# Designing a nanobody against a bacterial sulfur carrier protein

The target was a bacterial sulfur carrier protein.

Target sequence: MSEQEKVKVVLRRQEWEVEPGMTAKQLLQHLGLNPQSYLVTVNGELVSEDTRLQPGDFVRLVAVISGGRD

Starting nanobody, numbered sequentially rather than by an antibody scheme: QVQLVESGGGSVQAGGSLRLSCAASGSTSSIKVMGWFRQAPGKEREGVAALAGDGLITYYANSVKGRFTVSLDNAKNTVYLQMNSLKPEDTALYYCAATTRPPAFMDDPEKYDYWGQGTQVTVSA

Predicted starting complex, target first:
Amino acid sequence: MSEQEKVKVVLRRQEWEVEPGMTAKQLLQHLGLNPQSYLVTVNGELVSEDTRLQPGDFVRLVAVISGGRD
Amino acid sequence: QVQLVESGGGSVQAGGSLRLSCAASGSTSSIKVMGWFRQAPGKEREGVAALAGDGLITYYANSVKGRFTVSLDNAKNTVYLQMNSLKPEDTALYYCAATTRPPAFMDDPEKYDYWGQGTQVTVSA
């Protein structure tokens, strides 16, 4: 039985609860999202794809619009 | 081919609890998301709760957060919906659904390939 607080993940209008311990890259892969197409913030800070998600983290995913950044 | 069979529906008074079950059979190893939808008379079908990543990722509609819990028993290929603190507004036909598609939009019925027959939940004031 998990006694740990879940990770809250938000993309646009959808929210998920996620078991802690996976990396940001693994999260994107589980969601079926291309890791090169999304930025990941954890508790308001941009993180690398190798960052592990901790209990209670708030994660926001932001799609990177091709061709619009430069 | 996947078949989904719901059970556990019924009538309860407001504040009560029910537990829905959805047993999956057939070619279940390819399923990526299993979830619950509901449809009240005169309304569109809406997502209620869902699981992905062998239970590592869950979704709840805002209207059911804190009251409903979705869970998975991998050994039985069965998904449960525990419904507590039921309200008359929860009255609906509840469907189990499954998809082999990636889970980014787990609340979208157009993304689900397999559907159960539905089980009625009625909550009286």
């Amino acid at each position: 039985m998990s006694e740990q607080e879940k990770v809250k993940v938000v993309l646009r209008r959808q929210e998920w609860e996620v078991e802690p311990g996976m990396t940001a890259k693994q999260l994107l892969q589980h969601l079926g999202l291309n890791p090169q197409s999304y930025l990941v913030t954890v508790n308001g800070e941009l993180v690398s794809e190798d960052t592990r998600l901790q209990p209670g983290d708030f994660v926001r995913l932001v799609a990177v619009i091709s061709g619009g950044r430069d | 081919q996947v078949q989904l069979v719901e059970s556990g529906g019924g009538s309860v008074q407001a504040g009560g609890s029910l537990r829905l079950s959805c047993a999956a059979s057939g070619s279940t190893s390819s399923i990526k998301v299993m979830g619950w939808f509901r449809q009240a008379p005169g309304k569109e079908r809406e997502g209620v709760a869902a699981l992905a990543g062998d239970g590592l990722i869950t979704y709840y509609a805002n209207s059911v957060k804190g009251r409903f819990t979705v869970s998975l028993d991998n050994a039985k290929n069965t998904v449960y919906l525990q419904m507590n603190s039921l309200k008359p507004e929860d009255t609906a036909l509840y469907y189990c659904a499954a998809t082999t598609r990636p889970p980014a939009f787990m609340d979208d019925p157009e993304k689900y390939d397999y559907w159960g027959q539905g089980t009625q939940v009625t909550v009286s004031a």

All structures and binding effects described here were predicted by a model, and experiments might tell a different story.

## CDR3 beside Gln14 and the CDR2 strand

The first mutant changed phenylalanine 105 to tryptophan in the nanobody's CDR3, and it was predicted to weaken binding. Both rings only grazed the target's Gln14. Tryptophan offers more surface for burial, but that helps only when a partner surface lies within reach, and here it found no new one. The contacts did not explain the loss. The starting design remained the running best.

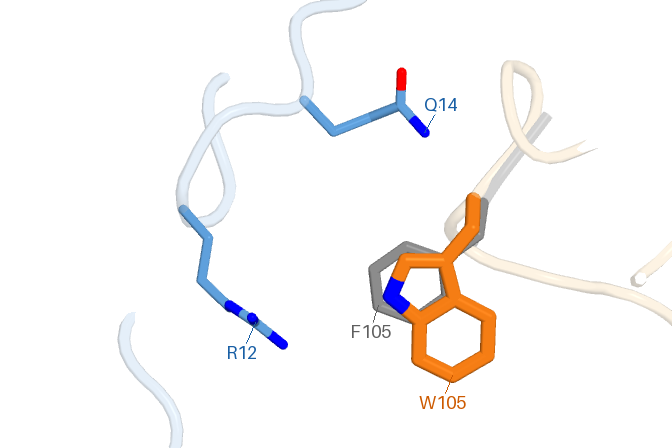
Phenylalanine 105 to tryptophan near the target's Arg12 and Gln14, with the old side chain in gray, the new one in orange and target residues in blue. Throughout, dashed lines are the polar contacts of just the one model drawn; only those that persist from model to model count as bonds in the text.

Changing isoleucine 57 to glutamine, in CDR2, was predicted to weaken binding greatly. Ile57 had nestled against the target's Trp16, Val18, His30 and Leu31, a largely hydrophobic patch where a strand meets a helix. With glutamine, the model could no longer place the nanobody reliably. A polar amide gives up water when it is buried, and this patch probably offered little in return. Isoleucine was kept.

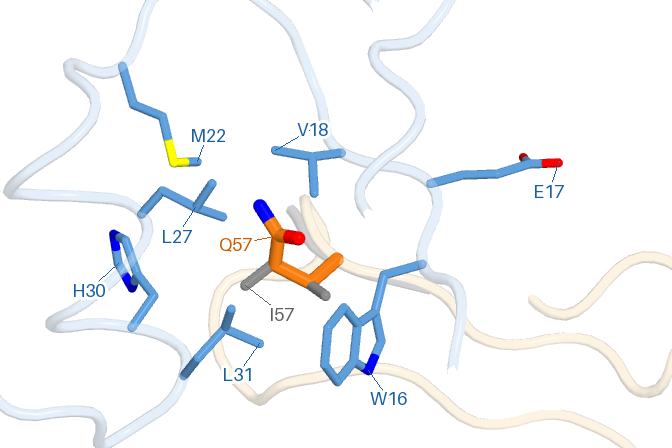
Isoleucine 57 to glutamine, with the mutant laid onto the earlier design's pose, near the target's Trp16, Val18, His30 and Leu31.

Next door, leucine 56 to isoleucine also brought a large predicted weakening of binding. Leu56 had made a backbone-to-backbone hydrogen bond with the target's Glu19 while resting against Glu19 and Met22. The mutant had no trustworthy pose, so its contacts could not be compared. Isoleucine is an isomer of leucine that branches closer to the main chain, which suggested that shape mattered here as well as hydrophobicity. Leucine stayed.

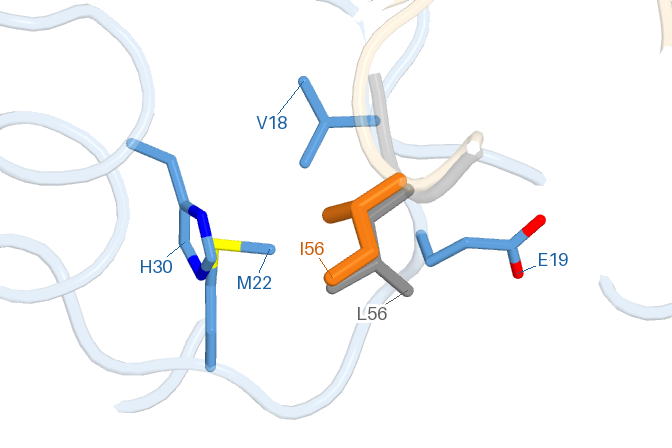
Leucine 56 to isoleucine beside the target's Val18, Glu19, Met22 and His30.

Aspartate 107 to asparagine, in CDR3, left predicted binding essentially unchanged. The substitution removed a negative charge while preserving size, and either side chain only brushed the target's Gln14. Elsewhere, the nanobody's Tyr59 stopped packing against Gln14. Neither that contact nor the charge appeared to matter much, and the starting design was still the running best.

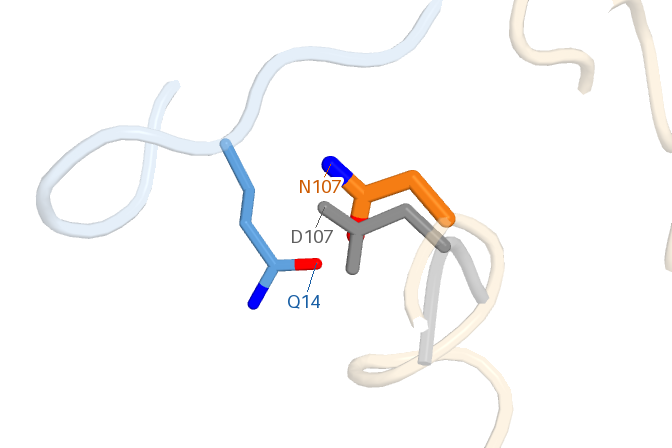
Aspartate 107 to asparagine near the target's Gln14.

## The two loops around Trp16 and the target's helix

Glycine 53 to proline, in CDR2, was predicted to strengthen binding, and this mutant became the running best. Gly53 had only skimmed the target's His30, and proline made no lasting contact at all, so the changes lay elsewhere. In CDR3, the Pro103 backbone gained a hydrogen bond to the target's Trp16, Ala104 packed against the target's Leu31, and Asp107 settled against its Gln14.

In exchange, the nanobody's Thr58 lost its side-chain hydrogen bond to the backbone of the target's Glu17, Tyr59 left the target's Gln14, and Met106 left its Trp16. Glycine allows the backbone unusual freedom, so replacing it may have steadied CDR2 and altered how both loops sat on the target.

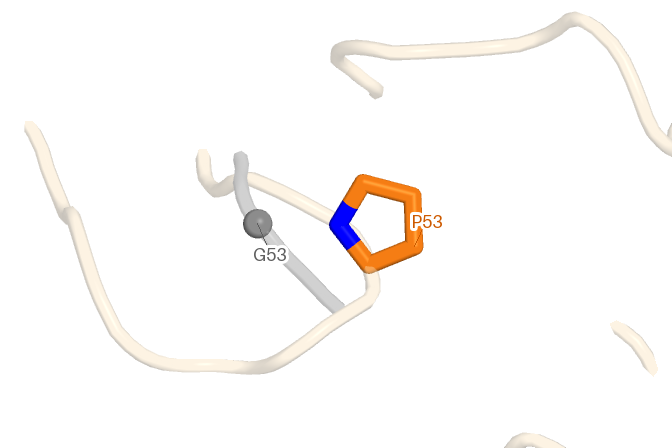
Glycine 53 to proline, with the old binder laid onto the new pose and no target residue close enough to be drawn.

When proline 103 was changed to serine in CDR3, the model predicted much weaker binding. Pro103 had packed against the target's Leu31 and hydrogen-bonded through its backbone to Trp16, whereas serine made only glancing contact with His30, Leu31 and Gly32. The nanobody also lost the packing of Tyr60 on Glu17 and of Pro102 on Gly32, along with a hydrogen bond from the Ala104 backbone to Gln14.

A new hydrogen bond from its Asp54 to the target's His30, and packing of its Ala104 and Met106 on Trp16, did not compensate. The proline ring probably supplied both a nonpolar surface and a fixed backbone shape, and it was retained.

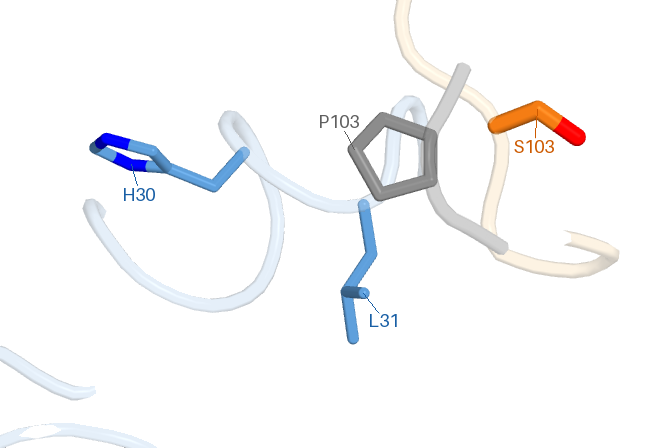
Proline 103 to serine next to the target's His30 and Leu31.

The next mutant combined alanine 104 to glutamine with phenylalanine 105 to tyrosine, both in CDR3. Together they were predicted to strengthen binding, and both were carried into the running best. Gln104 preserved alanine's backbone hydrogen bonds to the target's Gln14 and Leu31, as well as its packing against Leu33. It gave up packing on Leu31, but its amide formed a hydrogen bond with the backbone of the target's Gly32, something a methyl group cannot do.

Neither ring at position 105 held a persistent contact with the target. The new hydrogen bond was a plausible source of the gain, but neither substitution was tested alone, so neither could be given the credit.

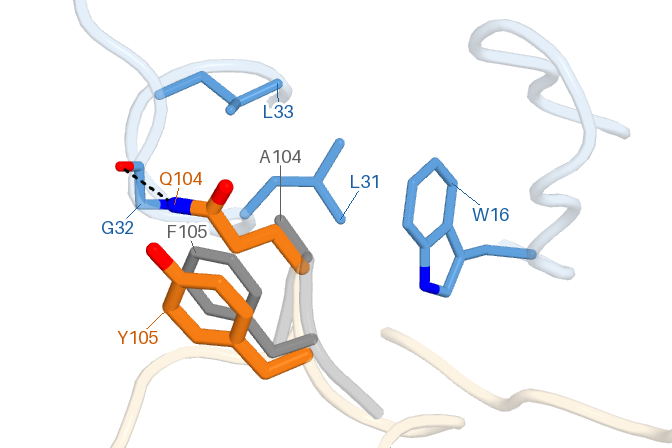
Alanine 104 to glutamine and phenylalanine 105 to tyrosine, with the target's Trp16, Leu31, Gly32 and Leu33.

## The CDR2 turn near His30

Proline 53 to serine produced a further predicted strengthening of binding and became the running best. Like proline, serine had no sustained contact with the target, but the neighboring Asp54 of the nanobody gained a hydrogen bond to the target's His30. Since both proline and serine had improved on glycine, proline's rigid ring was evidently not required. Serine may have restrained the loop enough while allowing it a better fit against the helix.

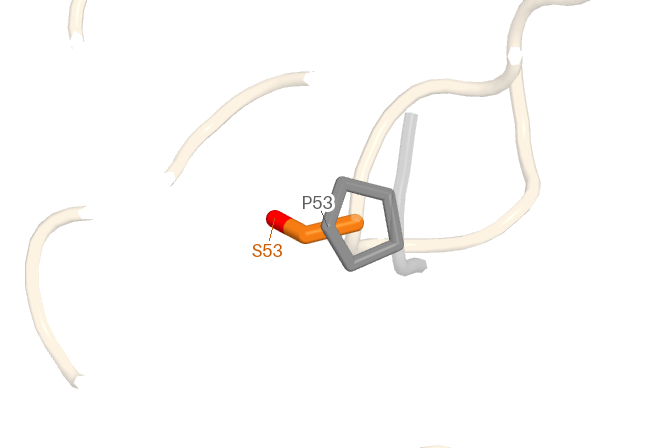
Proline 53 to serine, with no target residue near enough to be drawn.

With aspartate 54 changed to serine, binding was predicted to stay about the same. The shorter, uncharged side chain lost the hydrogen bond to the target's His30 and found no other regular partner. That bond therefore seemed to be worth little, perhaps because water could satisfy both groups nearly as well. This also cast doubt on it as the reason for the previous gain. The running best kept Asp54.

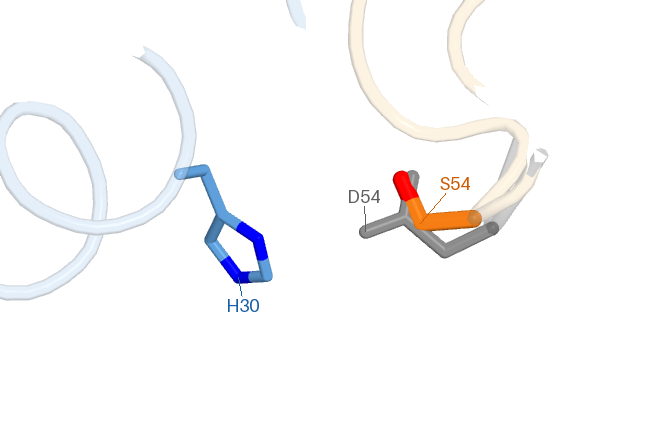
Aspartate 54 to serine near the target's His30.

## CDR3 along Leu31, Gly32 and Leu33

The substitution of proline 102 to leucine was predicted to weaken binding, and it was not adopted. Both residues lay against the target's Gly32, so the contacts gave no clear reason. Glycine presents little beyond its backbone, which may have left a larger hydrophobic side chain nothing extra to grip, while losing proline could have loosened CDR3.

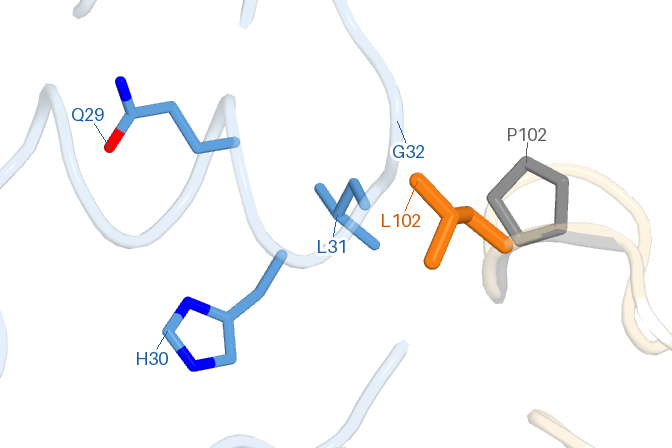
Proline 102 to leucine beside the target's Gln29, His30, Leu31 and Gly32.

A large weakening of binding was predicted for glutamine 104 to tryptophan. The indole packed against the target's Trp16 and Leu33, and the backbone hydrogen bond to Gln14 survived. However, the side-chain hydrogen bond to the target's Gly32 disappeared, as did the backbone pairing with Leu31. Alanine and glutamine had both allowed that pairing, so the bulky ring probably pushed the loop out of position. Gln104 remained in the running best.

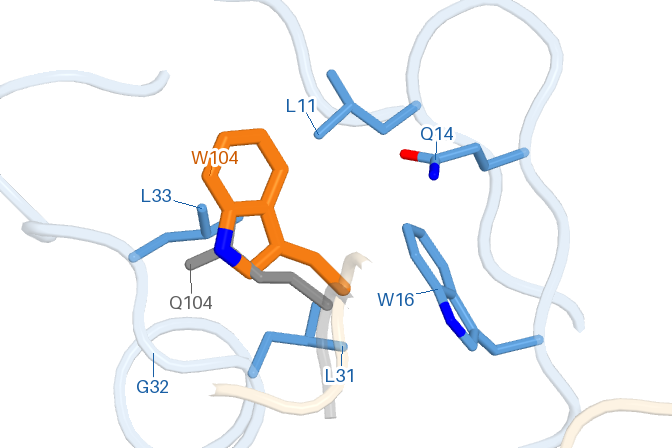
Glutamine 104 to tryptophan among the target's Gln14, Trp16, Leu31, Gly32 and Leu33.

Proline 102 to arginine and proline 103 to asparagine, made together, were predicted to weaken binding. Arg102 leaned on the target's His30 instead of Gly32. Asn103 lost the backbone hydrogen bond to the target's Trp16 and the packing against His30 and Leu31, keeping only faint contact with those residues and Gly32. The nanobody's Gln104 and Met106 now packed on Trp16, but Gln104 lost its hydrogen bond to Gly32.

The effects of the two substitutions could not be separated, although the result fitted the idea that the prolines shaped this loop. Both prolines stayed.

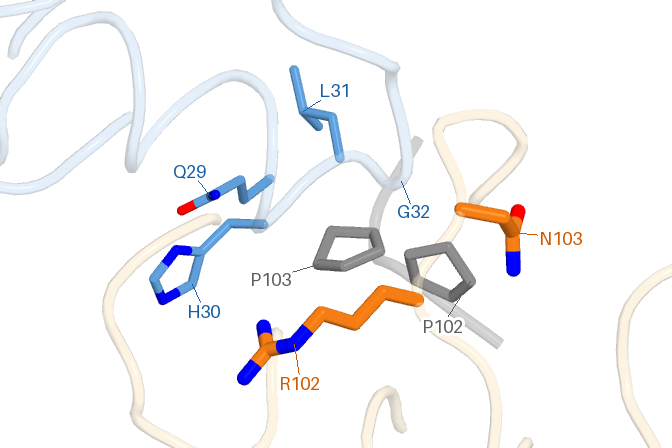
Proline 102 to arginine and proline 103 to asparagine, with the old binder laid onto the new pose, near the target's Gln29, His30, Leu31 and Gly32.

## The surface between Trp16, Met22 and His30

Back in CDR2, isoleucine 57 to tyrosine was predicted to weaken binding sharply and was discarded. Isoleucine had fitted against the target's Trp16, Val18, His30 and Leu31, but with tyrosine the model found no convincing arrangement of the complex. Glutamine had fared similarly. Both replacements are longer than isoleucine and end in a polar group, which suggested that the site suited a compact, fully nonpolar side chain.

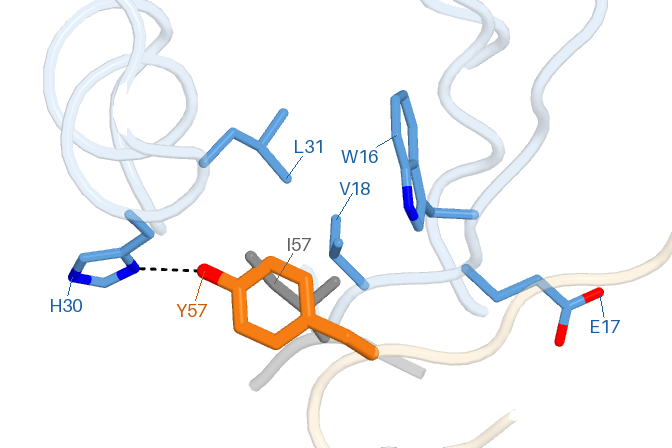
Isoleucine 57 to tyrosine near the target's Trp16, Val18, His30 and Leu31.

For leucine 56 to glutamate, the prediction was a steep weakening of binding, so leucine stayed. Glutamate kept the backbone hydrogen bond to the target's Glu19 and still packed against Glu19, Met22 and His30. The only contact lost was the hydrogen bond from the nanobody's Asp54 to His30, which had seemed dispensable.

The likelier cause was chemical: a carboxylate now sat beside the acidic Glu19 and the nonpolar Met22, risking repulsion and costly removal of water. Together with the isoleucine mutant, this suggested that the position needed both leucine's shape and its hydrophobicity.

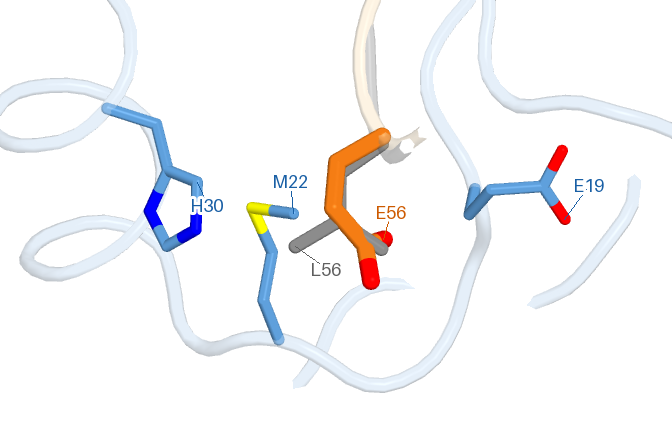
Leucine 56 to glutamate against the target's Glu19, Met22 and His30.

Proline 103 to tyrosine, in CDR3, was predicted to weaken binding severely. Despite its size, tyrosine hardly met the target's His30 and Leu31, where proline had packed, and the backbone hydrogen bond to Trp16 vanished. The nanobody's Gln104 also lost its hydrogen bonds to the target's Gln14 and Gly32, and its Leu56 came away from His30. Serine, asparagine and tyrosine had all given up the Trp16 bond, pointing to proline's backbone geometry as the likely requirement. The running best was unchanged.

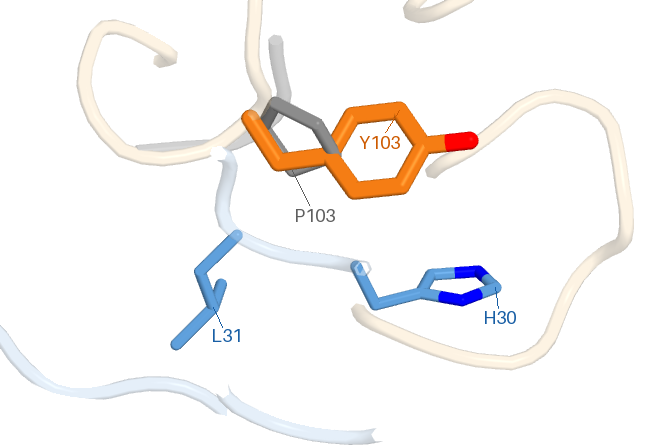
Proline 103 to tyrosine beside the target's His30 and Leu31.

Lengthening aspartate 54 to glutamate, in CDR2, was predicted to weaken binding. Glu54 formed no stable contact, and the nanobody's Ser53 took over at the target's His30, hydrogen-bonding and packing there. Thr58 regained its side-chain hydrogen bond to the backbone of the target's Glu17. Meanwhile, the nanobody lost the packing of Leu56 on His30, Ile57 on Val18 and Pro102 on Gly32.

Serine had dropped the His30 bond from position 54 without a clear penalty, so the disturbed packing was the more plausible cause. Aspartate was kept.

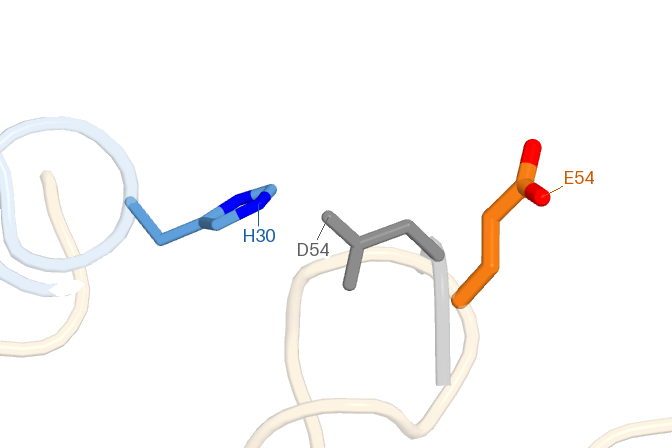
Aspartate 54 to glutamate near the target's His30.

## The complex and what the target favors

The best design overall carried glycine 53 to serine, alanine 104 to glutamine and phenylalanine 105 to tyrosine. It was predicted to bind far more strongly than the starting nanobody, with a confidently modelled interface.

Final sequence: QVQLVESGGGSVQAGGSLRLSCAASGSTSSIKVMGWFRQAPGKEREGVAALASDGLITYYANSVKGRFTVSLDNAKNTVYLQMNSLKPEDTALYYCAATTRPPQYMDDPEKYDYWGQGTQVTVSA

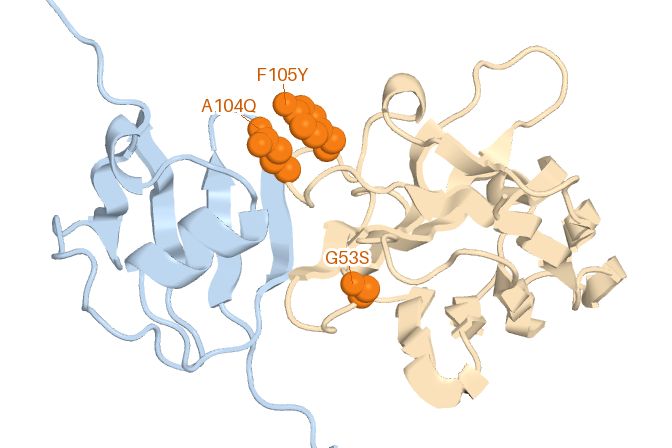
The whole final complex, with the target in pale blue, the nanobody in pale orange and the side chains that differ from the start as orange spheres.

The predictions favored a binder that paired backbone to backbone with the target's Glu17 and Glu19, here through Thr58 and Leu56, and covered the adjoining hydrophobic surface. That called for leucine at position 56 against the target's Met22, and compact, nonpolar isoleucine at 57 against its Trp16, Val18, His30 and Leu31. In the framework, Tyr60 packed on the target's Glu17 and Lys65 formed a salt bridge with its Glu15, though neither they nor Thr58 were varied.

In CDR3, the predictions favored prolines at 102 and especially 103, followed by a residue slim enough to preserve backbone hydrogen bonds with the target's Gln14 and Leu31. Glutamine at 104, tested alongside Tyr105, did this and also reached the target's Gly32. In the CDR2 turn, serine was preferred at 53, and a short polar residue sufficed at 54.

The changes to avoid, by these predictions, were longer, polar-tipped side chains at 57, a negative charge or branching near the backbone at 56, loss of either CDR3 proline, tryptophan at 104 or 105, and glutamate at 54.